# Interface edits in a nanobody against an ABM domain-containing protein

Target, an ABM domain-containing protein: MTVIVAGKVYVDPEKRDRYVEGHQVIVEKARAHPGCLDVVISADTLEPGRVNIFEYWESEEVLNAWRAISPRPTYSAEIRDGEVFKHRVSYSGPPFD

Starting nanobody (VHH): QLQLVESGGGLVQPGGSLRLSCAASGFNFRVLAMAWVRQPHGKGLEYIATISLLFGYQYYSDSVKGRFTISRDNAKNTLYLQMNSLKPEDTAMYYCARLKNYADDVIDYKGQGTQVTVSS

This is the structural model for those sequences.
């Protein structure tokens, strides 16, 4: 069963773009990890302090293996608020079926 | 108010086990990096385990790797440290800590601590 981890965090708007850039090392290594389907950490287009998070994994076991070895970011900032959930996916299909 | 309250410390024989708990309140526990740090009597703080929820990072110092497990229960706002195969050198005050950010392990707030004593 595939797993999606998705949500948002809020940091100081003046540090947000550098925060996103500082997580590039995590995205690179996660995407190279066996069983990673995709990972995105991106700046929100509307809210200046918001960072969007999307992770897609072949299984919860693979996600847990990644979490045990993931690197630290090269830059971070105080997280002021956020909401992130894990979704266990029962079906994936074409977007217009 | 922001609070971190540790419990579960005590006296244990070498080779034994303890489980520490840390009850968190007054902040959004689910999105923050948390750590266990310890201070042996008369010595400085040692970072022993760190856990982040957002990016899956778990760190263990070499002194505890393979013996200790950090975990969290976000429904209960509780951080845990499972300590197995305890040694006399694990004797210390153990603190639950909230990290300002997890890139450089800067402690934002630390609880009052719970004493762990490993002795025959």
């Amino acid at each position: 069963m595939t797993v999606i981890v998705a949500g948002k965090v809020y940091v100081d708007p003046e540090k947000r773009d550098r925060y996103v850039e500082g997580h590039q090392v995590i995205v690179e290594k996660a995407r190279a990890h066996p069983g990673c389907l995709d990972v995105v950490i991106s700046a929100d287009t509307l809210e200046p302090g918001r960072v969007n998070i999307f992770e897609y994994w072949e299984s919860e076991e693979v996600l847990n293996a990644w979490r045990a070895i993931s690197p630290r970011p090269t830059y971070s900032a105080e997280i002021r608020d956020g909401e992130v959930f894990k979704h266990r996916v029962s079906y994936s299909g074409p977007p217009f079926d | 108010q922001l609070q971190l309250v540790e419990s579960g410390g005590g006296l244990v024989q070498p080779g034994g086990s303890l489980r520490l708990s840390c009850a968190a309140s007054g902040f959004n526990f689910r999105v923050l990096a948390m750590a266990w740090v310890r201070q042996p009597h008369g010595k400085g703080l040692e970072y022993i385990a760190t856990i982040s929820l957002l990016f899956g990072y778990q760190y263990y110092s070499d002194s505890v790797k393979g013996r200790f497990t950090i975990s969290r229960d976000n429904a209960k706002n509780t951080l845990y440290l499972q300590m197995n195969s305890l040694k006399p050198e694990d004797t210390a005050m153990y603190y639950c800590a909230r990290l300002k950010n997890y890139a450089d392990d800067v402690i934002d707030y630390k609880g009052q601590g719970t004493q762990v004593t490993v002795s025959s």

The site combined target strands (V9, I53, E55 and R80 to V84), helical residues (I26 and W66 to A68) and a loop running from S70 to I79. At the start, binder L54 and F55 lay against hydrophobic side chains, while binder residues 101 to 105 met the loop. Numbering is sequential along each chain and follows no antibody scheme.

All structures and binding outcomes here were computed, not measured. Each variant was built on the incumbent, meaning the best design up to that point.

## 1. F55L/A103S

Benchmarked against the starting design, F55L/A103S ranked lower for predicted binding. Binder F55 had rested against target I26, I41 and I53, and binder A103 against target P73, Y75 and S76. The variant could not be placed reliably on the target, so its contacts offered no explanation and neither edit could be blamed alone.

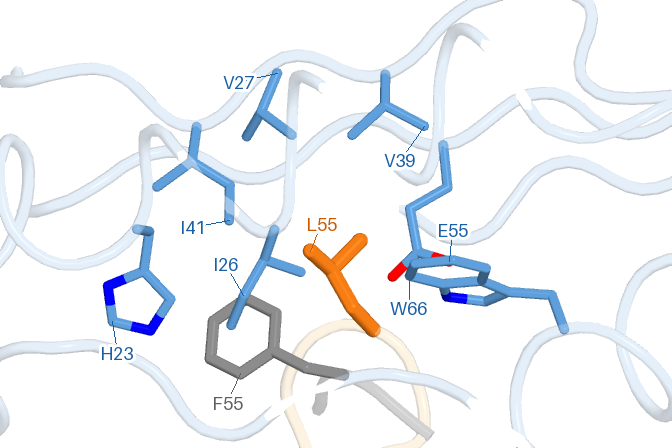
F55L near target I26, I41 and E55, with the old side chain in gray, the new one in orange and target residues in blue. In every panel, a dashed line is a polar contact in that particular model; only those that persist from model to model count as bonds in the text.

## 2. R30S

With R30S, the nanobody was predicted to bind about as well as the incumbent. Binder R30 had only grazed target F85, and serine made no lasting contact, so there was apparently little to lose in this pose. Arginine stayed.

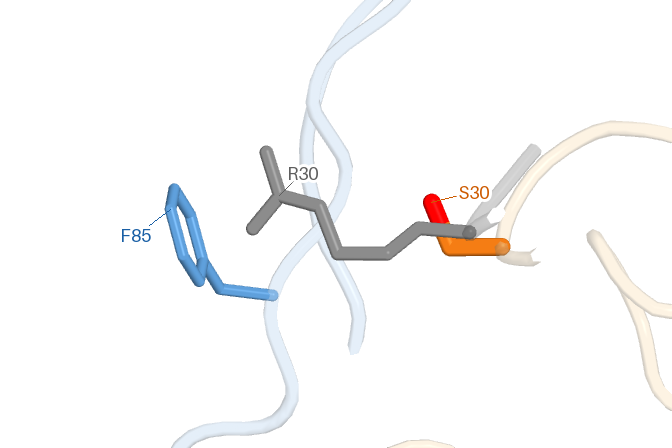
R30S beside target F85.

## 3. Y102L

Y102L left modelled binding roughly steady. Leucine gave up the tyrosine's hydrogen bond to target H23 but kept the backbone hydrogen bond to target R72 and the packing against target P73. That suggested the bond to H23 added little here. The edit was not carried forward.

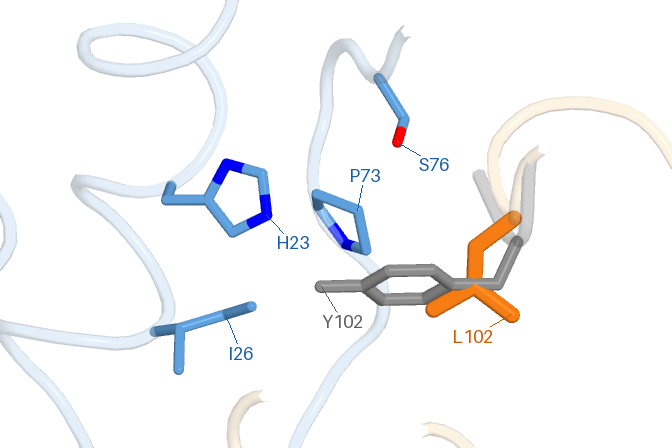
Y102L with target H23, I26, P73 and S76.

## 4. V31L/F55L

Against the incumbent, V31L/F55L ranked higher for predicted binding. Binder position 31 moved its packing from target I79 and G82 to D81. At binder position 55, leucine kept target I53, exchanged I26 and I41 for V84, and added a backbone hydrogen bond to target R67.

Nearby, binder L53 reached target I79, binder L54 reached target G82, and binder Y57 hydrogen-bonded to target E55, although binder N28 lost its bond to target D81. The smaller residue at 55 may have let its whole loop settle differently, but this pair alone could not assign the credit. Both edits entered the incumbent.

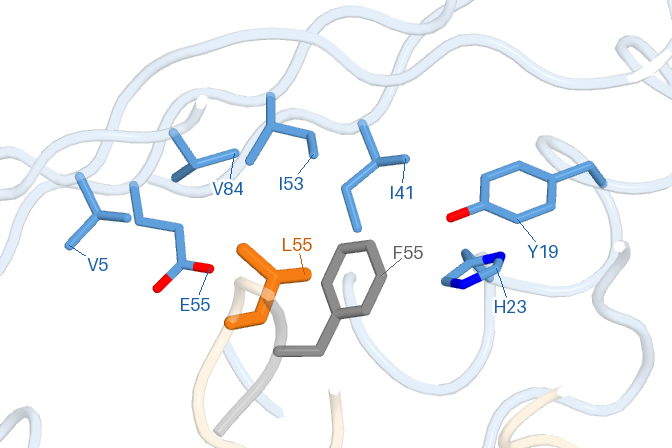
F55L among target residues including I41, I53, E55 and V84.

## 5. L32K

With L32K, the nanobody was predicted to bind more tightly. Binder L32 had no consistent partner, whereas lysine formed a salt bridge with target E78. A long, positively charged side chain suits an acidic loop residue, and that pairing probably explained the gain. The incumbent now carried V31L/L32K/F55L.

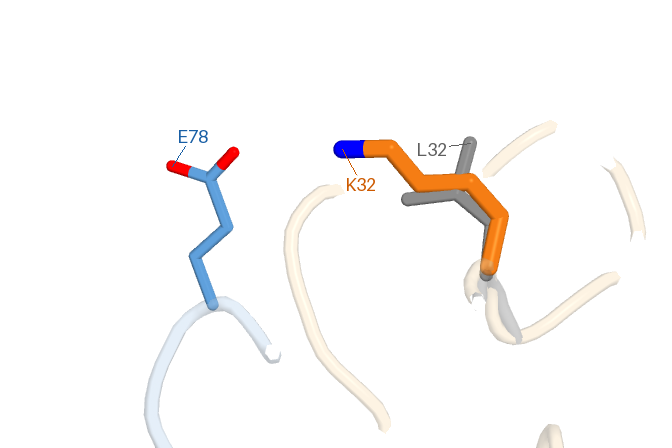
L32K beside target E78.

## 6. L55W

L55W weakened computed binding relative to the incumbent. Tryptophan kept target I53 and the backbone bond to target R67, left target V84, and spread over target H23, I41 and E55. Meanwhile, binder Y57 lost its hydrogen bond to target E55, and binder Y57 and Q58 both stopped packing against target R67. The bulky ring seemed to make its contacts at its neighbours' expense.

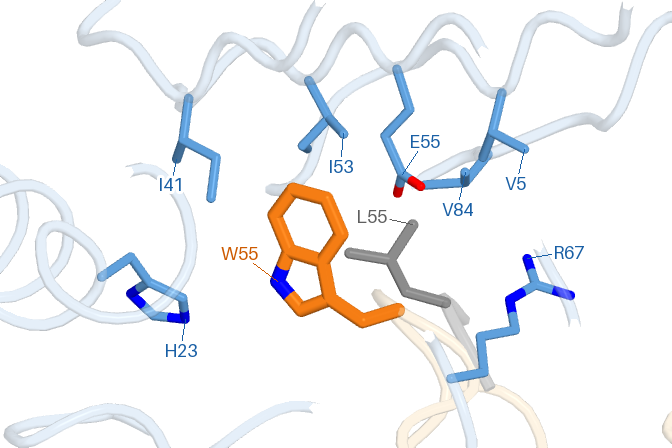
L55W with target H23, I41, I53, E55, R67 and V84.

## 7. N101D

Compared with the incumbent, N101D ranked lower for predicted binding. Binder N101 had nestled against target S76 and A77, while aspartate only brushed S76. The bond from binder Y57 to target E55 also went, as did binder Y102's packing against target R72. Negative charge near target E78 may have been unwelcome, though the lost fit against the loop could have been enough.

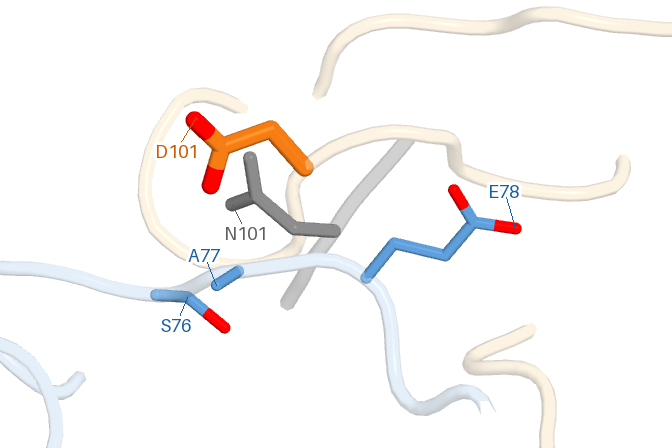
N101D beside target S76, A77 and E78.

## 8. L54V/A103V

With L54V/A103V, the nanobody was expected to bind more loosely. Binder L54 had packed against target G82 and V84, but the shorter valine made only glancing contacts. At binder position 103, valine kept target P73 and gained a backbone bond to target R72, while losing target Y75 and S76.

The hydrogen bonds from binder L55 to target R67 and from binder Y57 to target E55 also disappeared. Too little reach at 54 and too much bulk at 103 were both plausible causes.

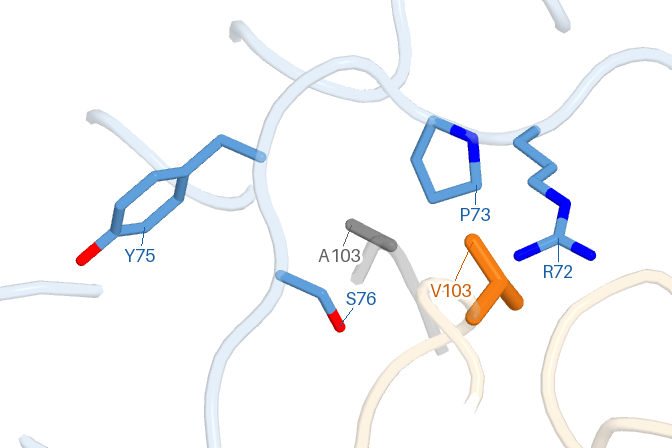
A103V with target R72, P73, Y75 and S76.

## 9. N101S

N101S reduced predicted binding. Like aspartate, serine lost target A77 and barely reached target S76. Since serine is uncharged, the simplest reading of both variants was that asparagine's size and neutral amide together fitted this stretch of loop.

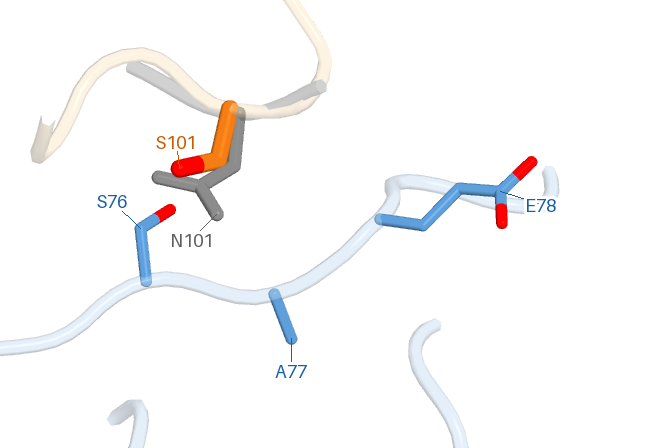
N101S beside target S76, A77 and E78.

## 10. L55F

Benchmarked against the incumbent, L55F ranked lower for modelled binding. Phenylalanine retained target I53 and the backbone bond to target R67, but traded target V84 for I41 and E55. Binder N101 also slipped off target A77. This reversion isolated position 55 and showed that leucine was preferred in this background, perhaps because an aromatic ring fitted the space less comfortably.

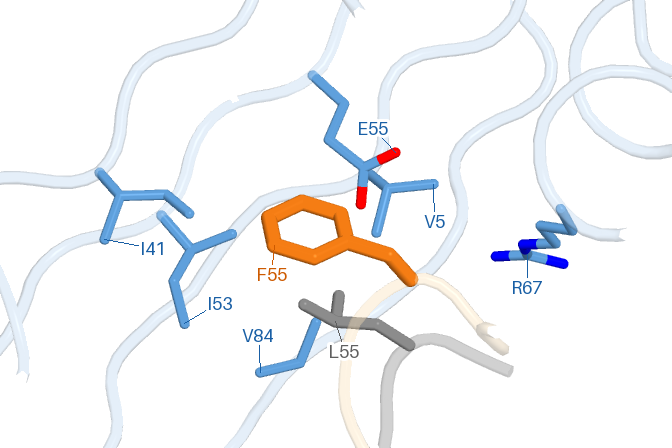
L55F with target I41, I53, E55, R67 and V84.

## 11. K32H

With K32H, the predicted hold on the target loosened. The salt bridge to target E78 vanished, histidine found no stable partner, and binder N101 lost its contact with target A77. Histidine is shorter than lysine and mostly uncharged at neutral pH, so it probably lacked both the reach and the charge for E78.

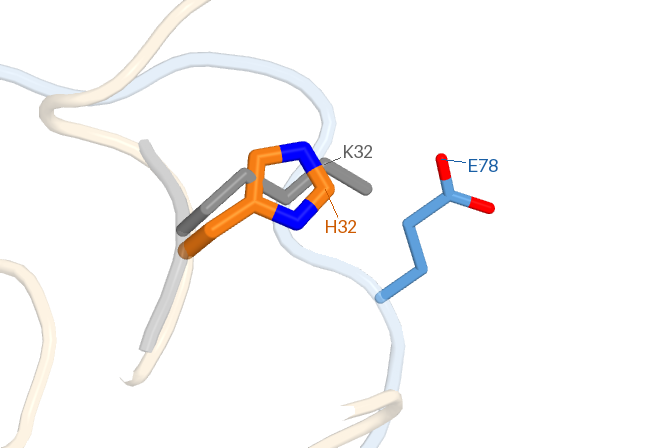
K32H beside target E78.

## 12. K32Y/L55V

Computed binding deteriorated sharply with K32Y/L55V. Tyrosine at binder position 32 gave up the salt bridge to target E78 and made no steady contact in its place. Valine at binder position 55 left target I53, V84 and R67, instead touching target I26 and E55 and making a backbone bond to the latter.

Binder Y57 also lost its hold on target E55 and R67, and binder Q58 on target A68. Damage to two parts of the interface could explain the large drop, but valine's share was not isolated.

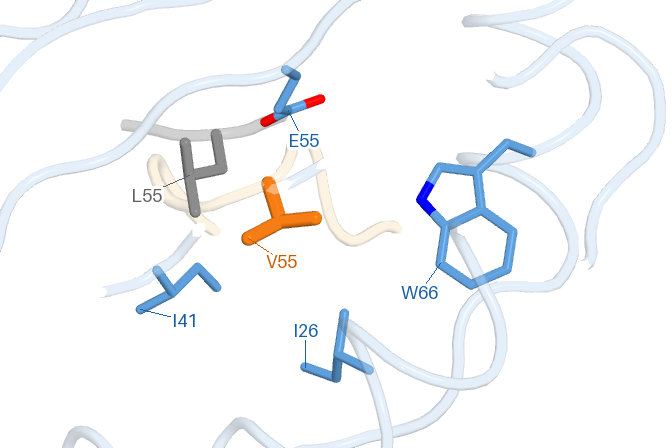
L55V with target I26, I41, E55 and W66, the old binder laid onto the new pose.

## 13. L31V/D105G

Against the incumbent, L31V/D105G ranked far lower for predicted binding. Binder V31 still touched target D81 and added target I79 and G82, while glycine removed binder D105's salt bridge to target R72. Binder L53 left target I79, and the hydrogen bonds from binder L55 and Y57 to target R67 and E55 were lost.

The missing charge and glycine's flexibility may both have hurt, though the edit at 31 could also have contributed.

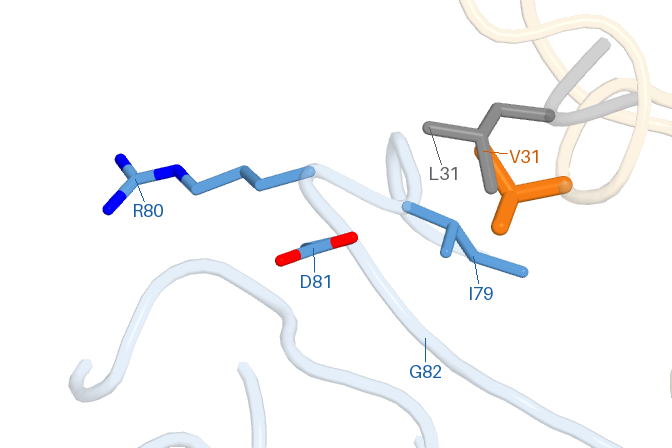
L31V with target I79, R80, D81 and G82.

## 14. D105S

With D105S, the nanobody was predicted to bind more weakly. Serine still hydrogen-bonded to target R72, which also gained bonds from binder T50 and the backbone of binder Y102. Those neutral partners apparently could not replace a salt bridge. The effects spread as well: binder N101 and A103 lost target A77 and P73 respectively, and binder Y57 lost its bond to target E55.

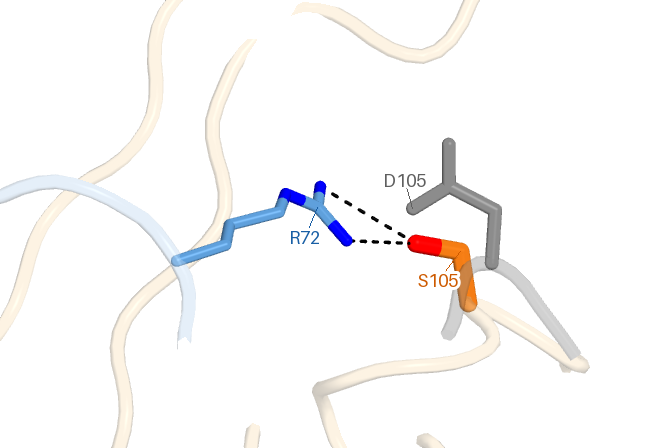
D105S beside target R72.

## 15. R30H

R30H lowered modelled binding. In this incumbent, binder R30 formed a salt bridge with target D81 and a hydrogen bond to the backbone of target G82. Histidine merely skimmed G82, while binder Y57 lost target E55 and R67 and binder A103 lost target P73. Arginine's long, charged side chain can serve a carboxylate and a backbone carbonyl together, which histidine seemed unable to do.

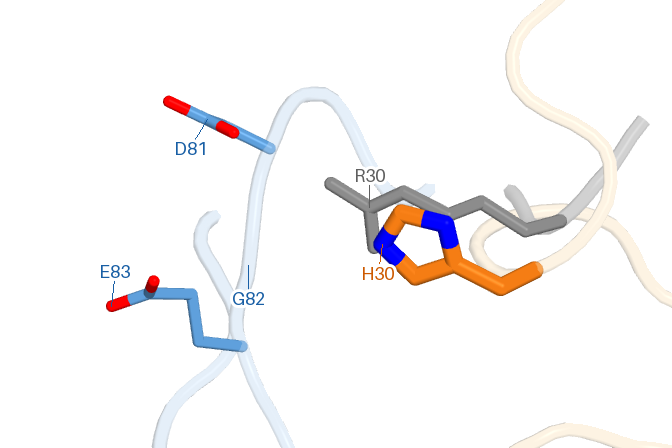
R30H with target D81, G82 and E83.

## 16. R30S

Compared with the incumbent, R30S ranked far lower for predicted binding. Serine held neither target D81 nor G82. Binder L55 also lost its backbone bond to target R67, and binder Y57 lost target I26 and E55.

The same edit had been about neutral in variant 2, when arginine hardly touched the target. The likely difference was that the intervening edits had brought R30 into play, so a position's tolerance is worth retesting after its neighbours change.

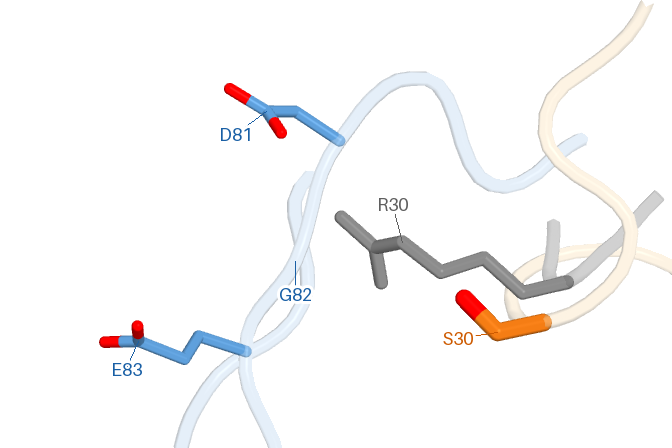
R30S with target D81, G82 and E83.

## 17. Y59D

With Y59D, the nanobody was expected to bind more loosely. Binder Y59 had lain against target R72, and aspartate replaced that packing with a salt bridge. However, binder L55 lost its bond to target R67, and binder Y57 lost target I26 and E55. Since binder D105 already paired with that arginine, another acid may have been worth less than the aromatic surface it displaced.

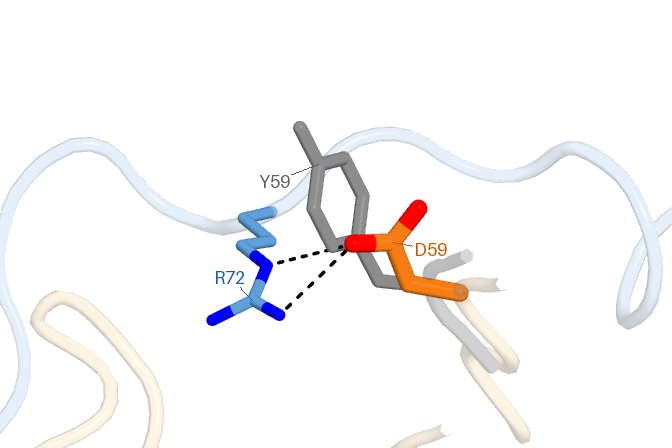
Y59D beside target R72.

## 18. L53V

L53V improved predicted binding over the incumbent. Both leucine and valine at binder position 53 packed against target I79, and binder Q58 lost its packing against target R67, so the contacts did not explain the gain. A compact, β-branched side chain might have steadied the binder loop, but that was only a guess. The edit was carried forward.

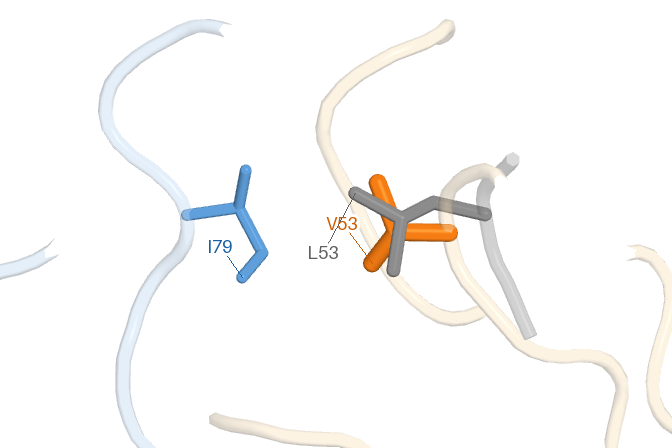
L53V beside target I79.

## 19. R30Q/L54F

Benchmarked against the new incumbent, R30Q/L54F ranked lower for computed binding. Glutamine lost binder R30's bonds to target D81 and G82, keeping only faint contacts. At binder position 54, phenylalanine left target G82 and V84 for V9, Y19, H23, I41 and I53, while binder L55 lost target I53, R67 and V84.

The ring may have displaced its neighbour, but that effect could not be separated from the loss of arginine. Neither edit was kept.

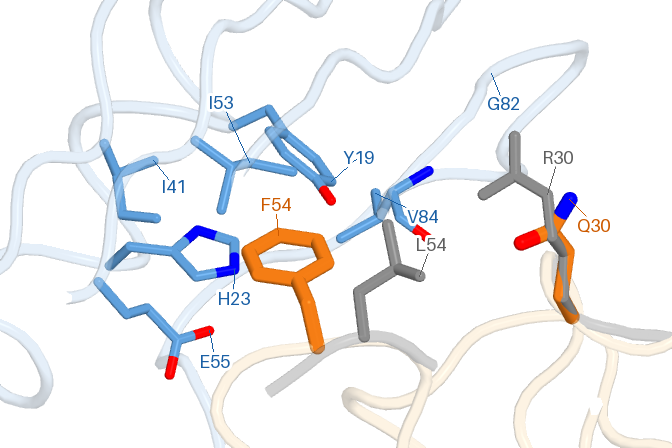
R30Q/L54F with target Y19, H23, I41, I53, G82 and V84, the old binder laid onto the new pose.

## The best design and what the target wanted

The best design was variant 18, carrying V31L/L32K/L53V/F55L. It ranked far above the start for predicted binding, with moderate confidence in its modelled interface.

Final sequence: QLQLVESGGGLVQPGGSLRLSCAASGFNFRLKAMAWVRQPHGKGLEYIATISVLLGYQYYSDSVKGRFTISRDNAKNTLYLQMNSLKPEDTAMYYCARLKNYADDVIDYKGQGTQVTVSS

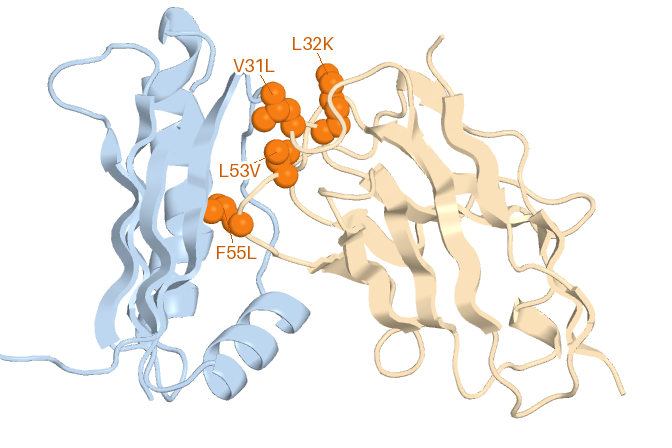
The final complex, with the target in pale blue, the binder in pale orange and the side chains that differ from the start as orange spheres.

The predictions favored well-placed complementary charges: binder R30 for target D81, binder D105 for target R72, and binder K32 for target E78. The last pairing appeared when lysine was introduced, though it was not among the final model's contacts.

Against target I53, I79, G82 and V84, they favored aliphatic side chains of moderate size, namely binder V53, L54 and L55. That arrangement went with hydrogen bonds from binder Y57 to target E55 and from the backbones of binder L55 and Q58 to target R67. Binder L31 sat against target D81, but its contribution was never tested alone. Along the target loop, the preferred binder residues were an aromatic Y59 and a neutral amide at N101. Small A103 fitted there too, although it was only changed in paired edits, and binder position 102 tolerated leucine in the starting background.

The predictions argued against aromatic residues at binder position 55, removing the charges at 30, 32 or 105, shortening 101, and putting aspartate at 59 or 101. New contacts at an edited position often failed to help when neighbouring residues lost their hydrogen bonds to the target.